Editing a minibinder against a Nocardia puris enzyme

The target is a PPOX class probable F420-dependent enzyme from Nocardia puris, or possibly one domain of it: MTATASDRTAPTVDTSTEFGAKAAERLAREPIVWFTTVGKSGTPQPNPVWFLWHDESVLLFSQPETPKLRNIARNPRVSLNLNSTEHGENVIVLSGTATVVEEPITPEITTAYVTKYTEGLKSIKMTAEEFFADYSVPVRIVPDRLRGF

The starting binder has 72 residues: SDLAEWLSNEDGPVLARAILDAVEAYRRGEMSLEEIARLFSRGALERIIRYAERRGLRESARILKEVLRMKR

Predicted starting complex, target first:
Amino acid sequence: MTATASDRTAPTVDTSTEFGAKAAERLAREPIVWFTTVGKSGTPQPNPVWFLWHDESVLLFSQPETPKLRNIARNPRVSLNLNSTEHGENVIVLSGTATVVEEPITPEITTAYVTKYTEGLKSIKMTAEEFFADYSVPVRIVPDRLRGF
Amino acid sequence: SDLAEWLSNEDGPVLARAILDAVEAYRRGEMSLEEIARLFSRGALERIIRYAERRGLRESARILKEVLRMKR
């Protein structure tokens, strides 16, 4: 487990370290991250989501008026974890702050997202245009801590 | 409760894929309507029905409406 860097300007996923480089590679490649938000009762609510690792943050797209959106409006503190092995190896966990993105999403981002999920979009029988019309609420998670082993 | 509402109303492309796969399994005779009704919440089914209707997926919408009628 990599200790927190002493330089506060270092990125949370610090690719100058072996663990940070491994984490960045997995965030770029892996199709599913578990996005955990906190409900009104204080109960953690994990959901498996599609995501894009971009500009040292995680971007996901939600349908409007979902529990995850209501939860982050109340409490923006979130956890993200990738799948481990069946035996709990290869653990990557990020903690951070989730906010709804108000500005329009750039073609660079939508192109990268569609490229990552070409097969996923086929599996849910959606074009990119249909997907973004339905999953119209972008959420950015800025991580402040990386943990794992 | 908070948990019950979360399980009923949360969605995403992962859940959407699971529901559409179940419809295809039903069409192939590999899954019953009752099994689908047990696996997926009313809210999740309703969201996919609305999607299917908007996109002209008439048979998928019909099957999922039948599943929805089985839930009490």
């Amino acid at each position: 487990m990599t200790a927190t860097a002493s330089d506060r300007t270092a990125p949370t996923v610090d690719t100058s370290t072996e663990f940070g480089a491994k984490a960045a590679e997995r965030l770029a490649r892996e199709p599913i991250v578990w996005f955990t938000t906190v409900g009104k009762s204080g109960t953690p609510q994990p959901n498996p989501v599609w995501f894009l690792w971009h500009d040292e943050s995680v971007l996901l797209f939600s349908q409007p008026e979902t529990p995850k959106l209501r939860n982050i409006a109340r409490n923006p503190r979130v956890s993200l974890n990738l799948n481990s092995t069946e035996h709990g190896e290869n653990v990557i966990v990020l903690s951070g702050t989730a906010t709804v993105v108000e500005e329009p999403i750039t073609p660079e981002i939508t192109t990268a997202y569609v490229t990552k999920y070409t097969e996923g979009l086929k599996s849910i029988k959606m074009t990119a245009e249909e997907f973004f019309a339905d999953y119209s609420v972008p959420v950015r998670i800025v991580p402040d801590r990386l943990r794992g082993f | 409760s908070d948990l019950a509402e979360w399980l009923s109303n949360e969605d995403g492309p992962v859940l959407a894929r699971a529901i559409l796969d179940a419809v295809e399994a039903y069409r192939r005779g590999e899954m019953s309507l009752e099994e689908i009704a047990r696996l997926f919440s009313r809210g999740a089914l309703e969201r996919i029905i609305r999607y299917a209707e908007r996109r002209g997926l008439r048979e998928s919408a019909r099957i999922l409406k039948e599943v929805l009628r089985m839930k009490r």

The site on the target includes a strand from Q45 to V49, the aromatic residues W50, F131 and Y135, a patch from T66 to K68, and a stretch from G120 to E130 that runs through helices and a loop. The binder meets it mainly with helices 1, 2 and 4. Nothing here is measured in a lab: structures and outcomes alike are computed predictions.

The first mutant, W to E at position 6, ranks about the same as the starting design. In binder helix 1, W6 lies against target Q45, P46 and N47, whereas E6 only grazes Q45. The large ring seems to contribute little, though a new hydrogen bond from binder R17 to target S123 may offset its loss. W6 stays.

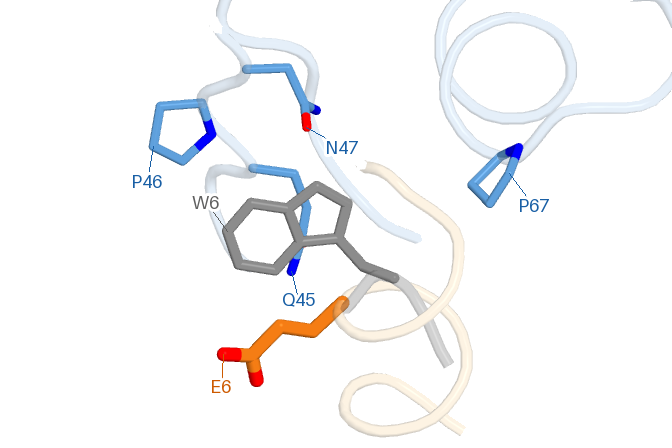
W to E at position 6, with the old side chain in gray, the new one in orange, and target Q45, P46, N47 and P67 in blue. The close-ups each come from a single predicted structure, whose polar contacts are dashed; the text follows the consensus of the predictions, so the two can differ.

W to D at position 6 also leaves the ranking essentially unchanged. The short acid gives up the strand contacts and just brushes target P67, while binder D11 gains contact with target T66. The starting design is kept.

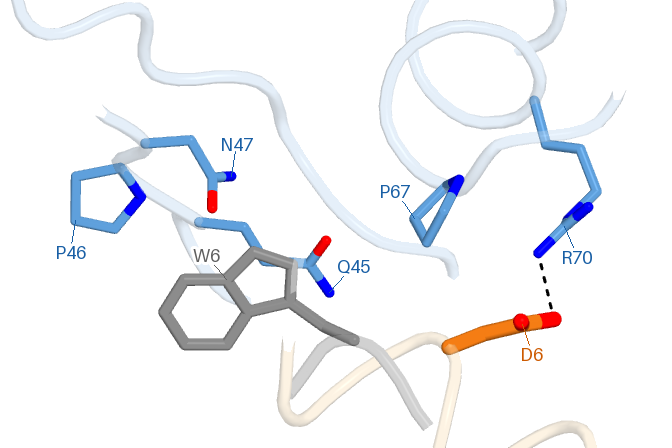
W to D at position 6, with target Q45, P46, N47, P67 and R70.

P to W at position 13 ranks worse. P13, early in binder helix 2, nestles against target W50, F131 and Y135, and with tryptophan the model finds no reliable placement for the binder. Proline suits the start of a helix and offers a compact nonpolar ring, so the larger residue probably fits poorly here.

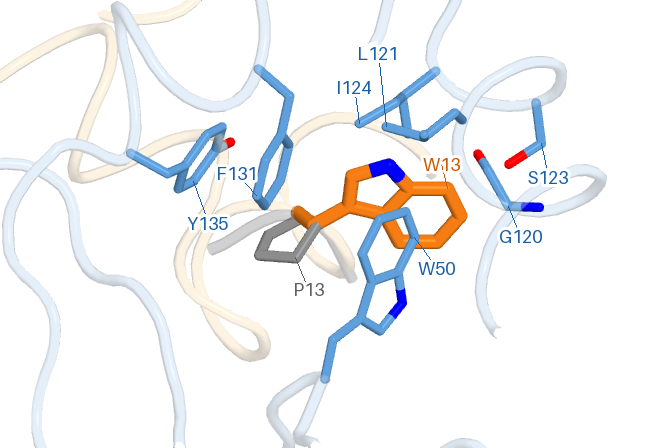
W in place of P at position 13, overlaid on the earlier pose beside target W50, I124, F131 and Y135.

The next mutant combines D to S at position 11 with E to D at position 24, and it ranks better. In the binder's first loop, D11 touches target Q63 and hydrogen bonds to K68 through its backbone; S11 instead hydrogen bonds to target N47 and rests on P48. In helix 2, E24 has no lasting contact, but D24 forms a salt bridge with target K125. Elsewhere, binder D21 gains a hydrogen bond to target S123, and binder R54 loses its salt bridge to target D134. Either edit could explain the gain, and both carry forward.

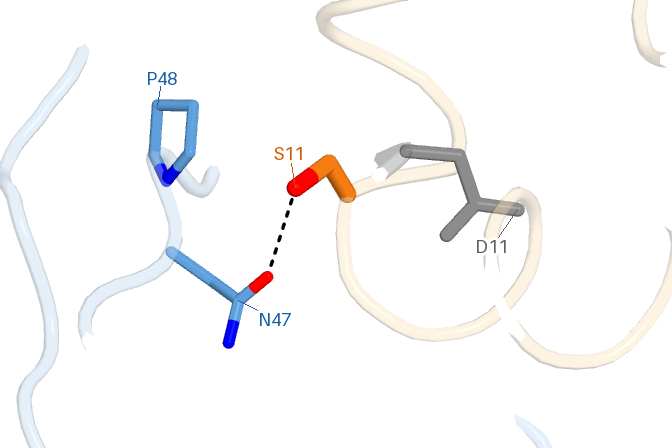
D to S at position 11 beside target N47 and P48, with the old binder overlaid on the new pose.

With R to D at position 55, the design ranks far worse. R55, in binder helix 4, forms a salt bridge with target E130, hydrogen bonds to the K125 backbone and lies against M126. The mutant has no dependable pose, plausibly because an acid now faces E130.

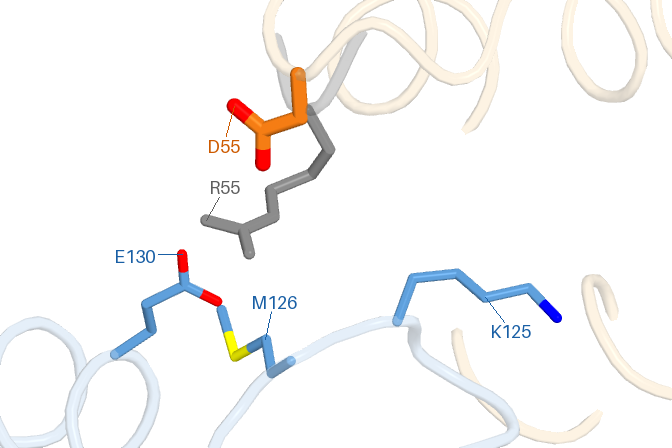
D in place of R at position 55, overlaid on the earlier pose beside target K125, M126 and E130.

E to D at position 10 ranks better and becomes the best design so far. At the end of binder helix 1, both acids touch target P67 and engage target K68 through a salt bridge and backbone hydrogen bonds. D10 trades contact with target N47 for a hydrogen bond to T66. Being one carbon shorter, it may hold the same charge more snugly against this patch.

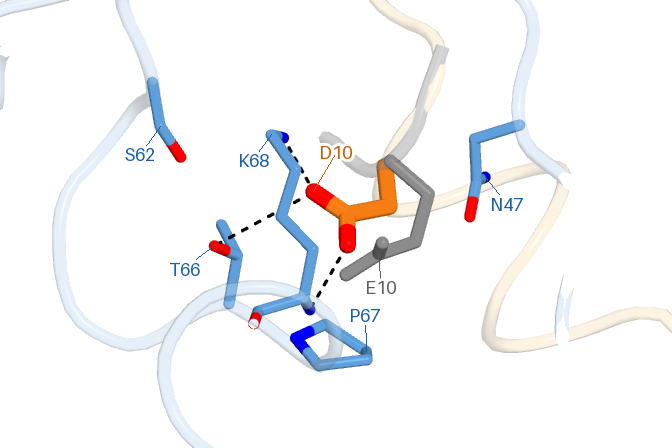
E to D at position 10, with target N47, T66, P67 and K68.

R to K at position 55 ranks worse. Lysine keeps the salt bridge with target E130 but loses the hydrogen bond to the K125 backbone. Positive charge alone seems insufficient: arginine's broad, branched tip can reach both partners.

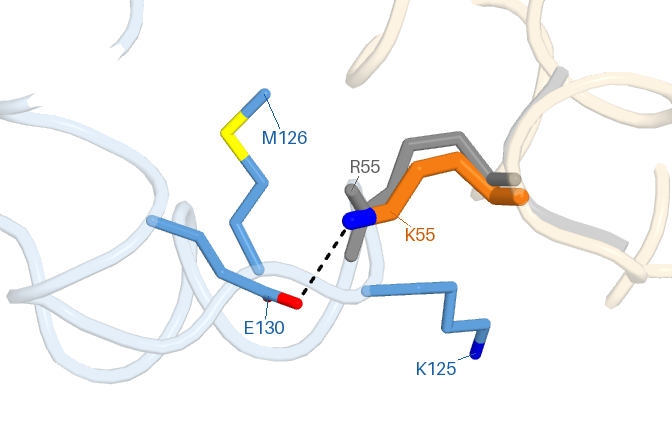
R to K at position 55, with target K125, M126 and E130.

Together, S to R at position 11 and Y to F at position 51 rank far worse. R11 still touches target P48 but lacks serine's hydrogen bond to N47. In binder helix 4, Y51 lies against target I124 and M126 and hydrogen bonds to the I124 backbone; F51, without the hydroxyl, keeps only M126. This mutant cannot show which loss matters more.

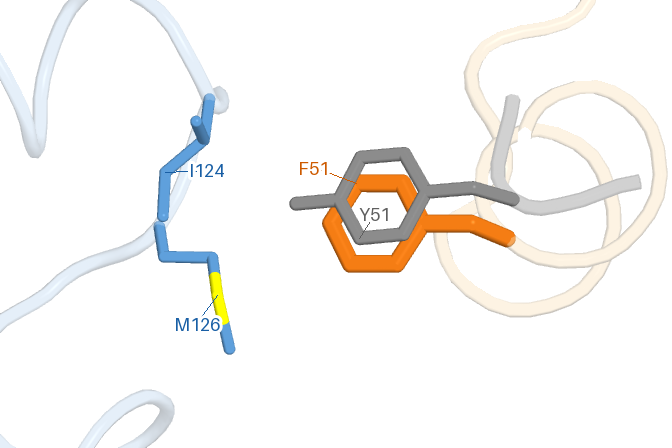
Y to F at position 51, with target I124 and M126.

Pairing S to R at position 11 with R to K at position 55 ranks far worse too. The binder's placement becomes uncertain, so neither the S11 bond to target N47 nor the R55 bridge to target E130 has a trustworthy counterpart. K55 alone costs less, which suggests that R11 adds to the damage.

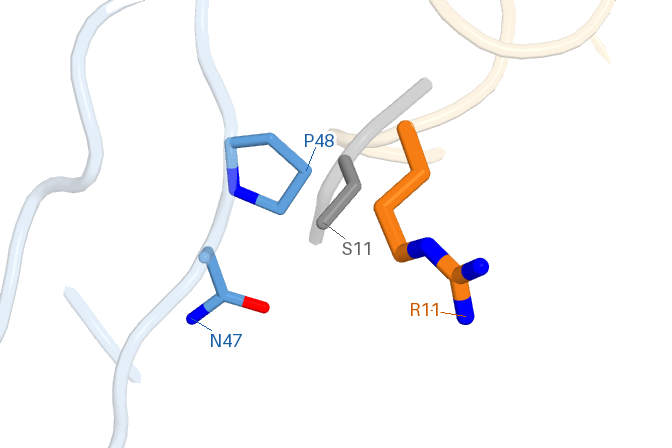
S to R at position 11, with target N47 and P48.

D to N at position 21 ranks worse. Both residues hydrogen bond from binder helix 2 to target S123, although the mutant loses contacts between binder W6 and target N47 and between binder R17 and target G120. The charged acid may be the better partner for a serine hydroxyl, but the local contacts do not settle it.

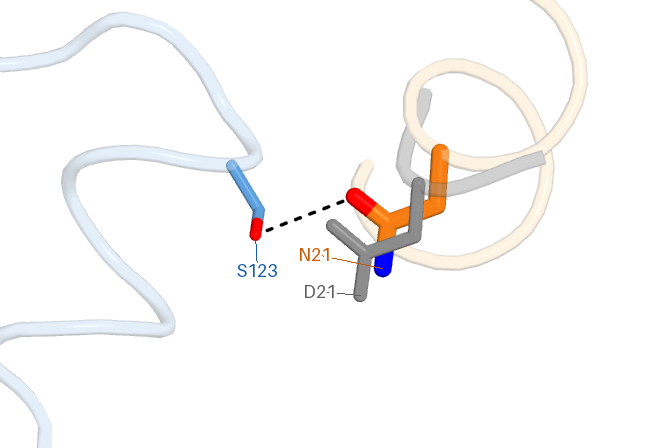
D to N at position 21, with target S123.

The mutant with Y to I at position 51 ranks worse. Isoleucine still touches target M126 but loses both the packing and the backbone hydrogen bond at I124. Binder V14, R17 and D21 also lose their contacts with target I32, G120 and S123, respectively. Tyrosine's reach and hydroxyl may help keep helix 2 seated.

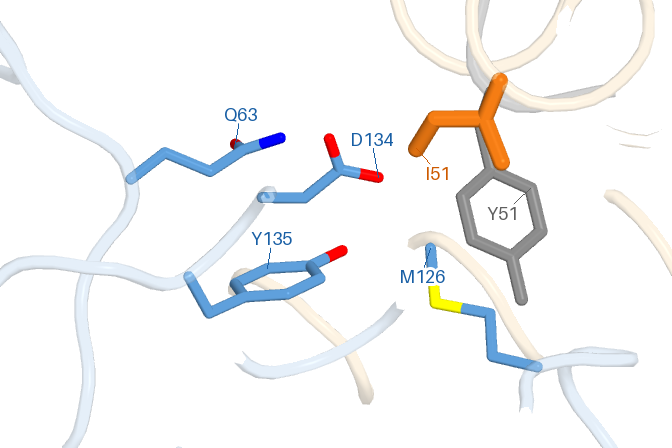
Y to I at position 51 near target M126, D134 and Y135, with the old binder overlaid on the new pose.

L to Y at position 57 ranks far worse. Either residue in this binder loop rests on target K125, so the local contact does not explain the drop. Binder Y51 gains a hydrogen bond to the target K125 backbone, while the same helix 2 contacts disappear as in the previous mutant. The larger ring may nudge the binder out of position.

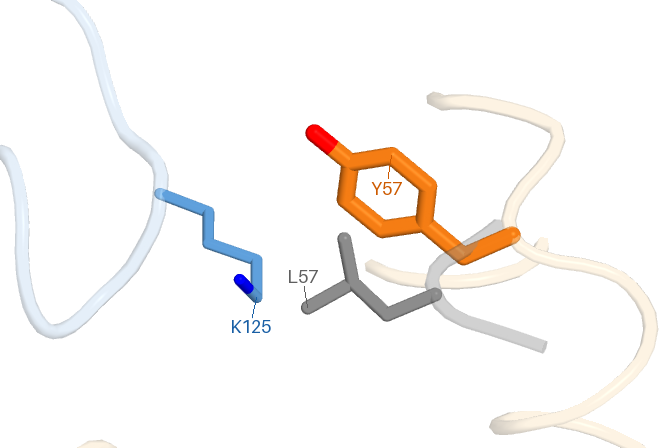
L to Y at position 57, with target K125.

For P to F at position 13, the ranking is far worse. Proline's fit against target W50, F131 and Y135 gives way to an unreliable pose. As with tryptophan, this aromatic patch appears to lack room for a large ring.

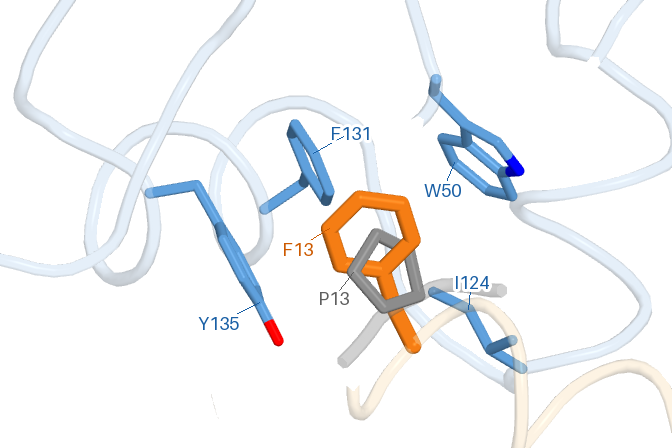
P to F at position 13, with target W50, I124, F131 and Y135.

W to R at position 6 ranks level with the best design so far. W6 covers target Q45, P46, N47 and P67, while R6 makes no persistent contact. With either charge tolerated, this packing looks dispensable, though W6 is retained.

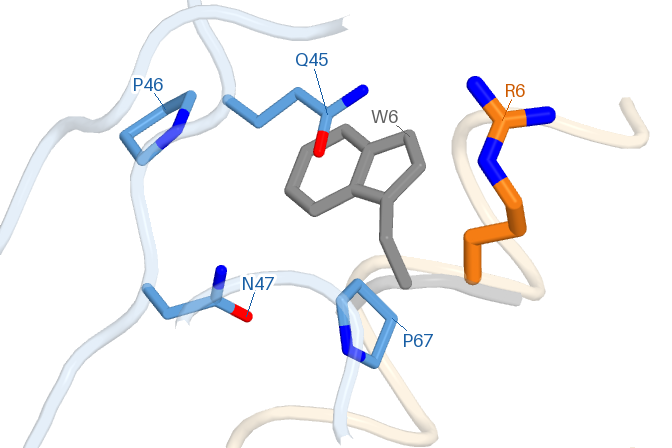
W to R at position 6, with target Q45, P46, N47 and P67.

R to H at position 17 ranks worse. From binder helix 2, both residues touch target W50, G120 and S123, and histidine even adds a hydrogen bond to S123. The contacts leave the decline unexplained; an extra hydrogen bond does not guarantee a better rank.

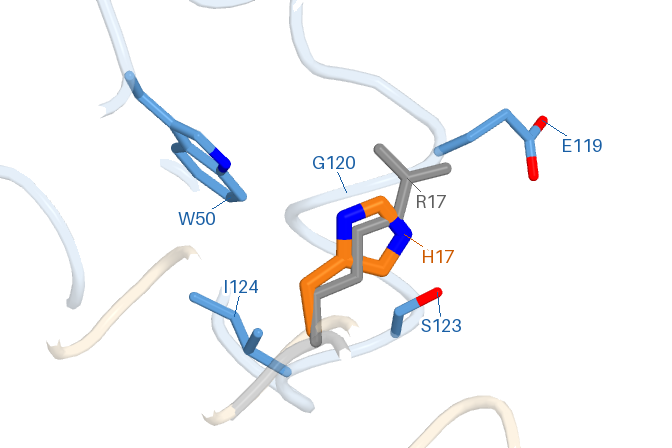
R to H at position 17, with target W50, G120 and S123.

R to G at position 55 ranks far worse. Without a side chain, the links to target E130 and the K125 backbone vanish, and binder V14, R17 and D21 lose contacts as well. Glycine may also destabilize helix 4. Arginine outranks every replacement tried here.

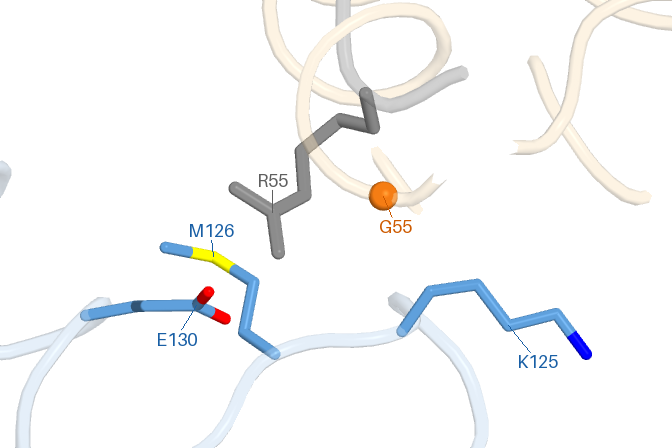
R to G at position 55, with target K125, M126 and E130.

R to Q at position 17 ranks better and is carried forward. Glutamine stays against target S123, lets go of G120 and replaces packing on W50 with a hydrogen bond to it. The backbone of binder D10 also gains a hydrogen bond to target N47. A flexible, neutral amide may meet W50 in a way that neither arginine nor the rigid histidine ring does.

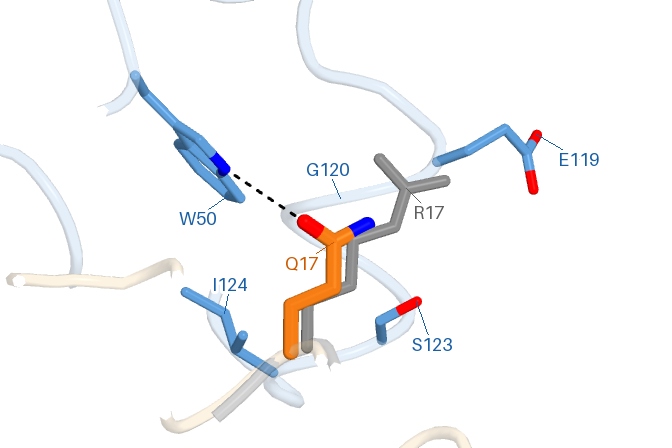
R to Q at position 17, with target W50, G120 and S123.

Combining P to F at position 13 with A to R at position 16 ranks far worse. In the best design so far, P13 sits against the target's aromatic patch and A16 against target I124; the mutant cannot be placed with confidence. F13 alone causes a similar drop in an earlier design, so the effect of R16 is unknown.

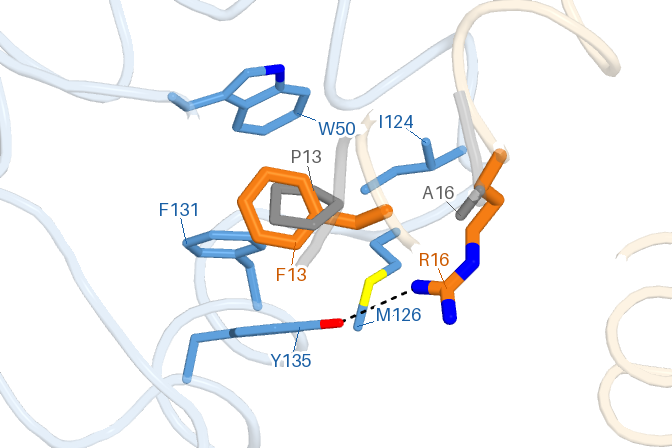
P to F at position 13 and A to R at position 16, with target W50, I124, F131 and Y135.

On its own, S to R at position 11 ranks far worse. The contacts with target N47 and P48 go, the binder shifts, and the backbone of binder D10 loses its hydrogen bonds to target N47 and K68. Arginine is probably too large for this loop position, and could by itself account for both earlier double mutants containing it.

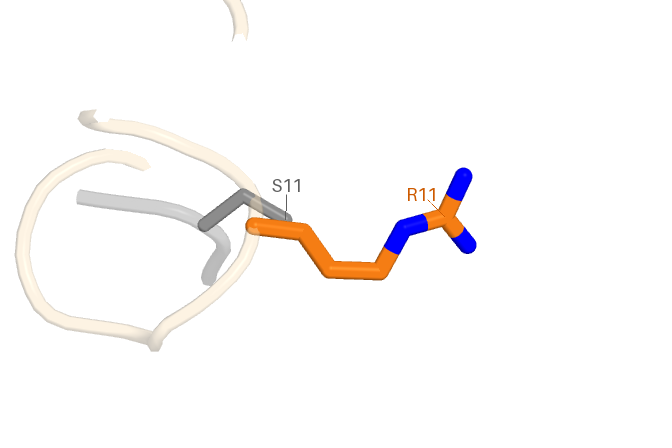
S to R at position 11, with the old binder overlaid on the new pose and no target residue near enough to draw.

The best design overall carries E to D at position 10, D to S at position 11, R to Q at position 17 and E to D at position 24. It ranks far better than the start, and its interface is predicted with confidence: SDLAEWLSNDSGPVLAQAILDAVDAYRRGEMSLEEIARLFSRGALERIIRYAERRGLRESARILKEVLRMKR

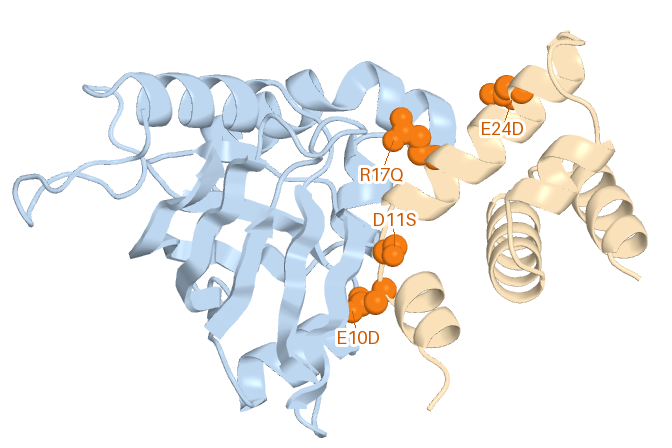
The final complex, with the target in pale blue, the binder in pale orange and the changed side chains as orange spheres.

Against this target, the predictions favor short polar residues around the binder's first loop: D10 for target K68 and S11 for target N47. In helix 2, they favor compact P13 against target W50, F131 and Y135, the amide of Q17 for target W50, and the acid of D21 for target S123. Binder D24 pairs with target K125, though its benefit is never separated from that of S11. Binder V14, A16 and L20 supply nonpolar packing on target I32, P48, V49 and I124, but are not tested individually.

In and just after helix 4, the predictions favor Y51 for the target I124 backbone and M126, R55 for target E130, and L57 against target K125. Binder position 6 tolerates every replacement tried. They disfavor large aromatics at binder position 13, tyrosine at 57, arginine at 11, histidine at 17, asparagine at 21, isoleucine at 51, and giving up the arginine at 55, even for lysine.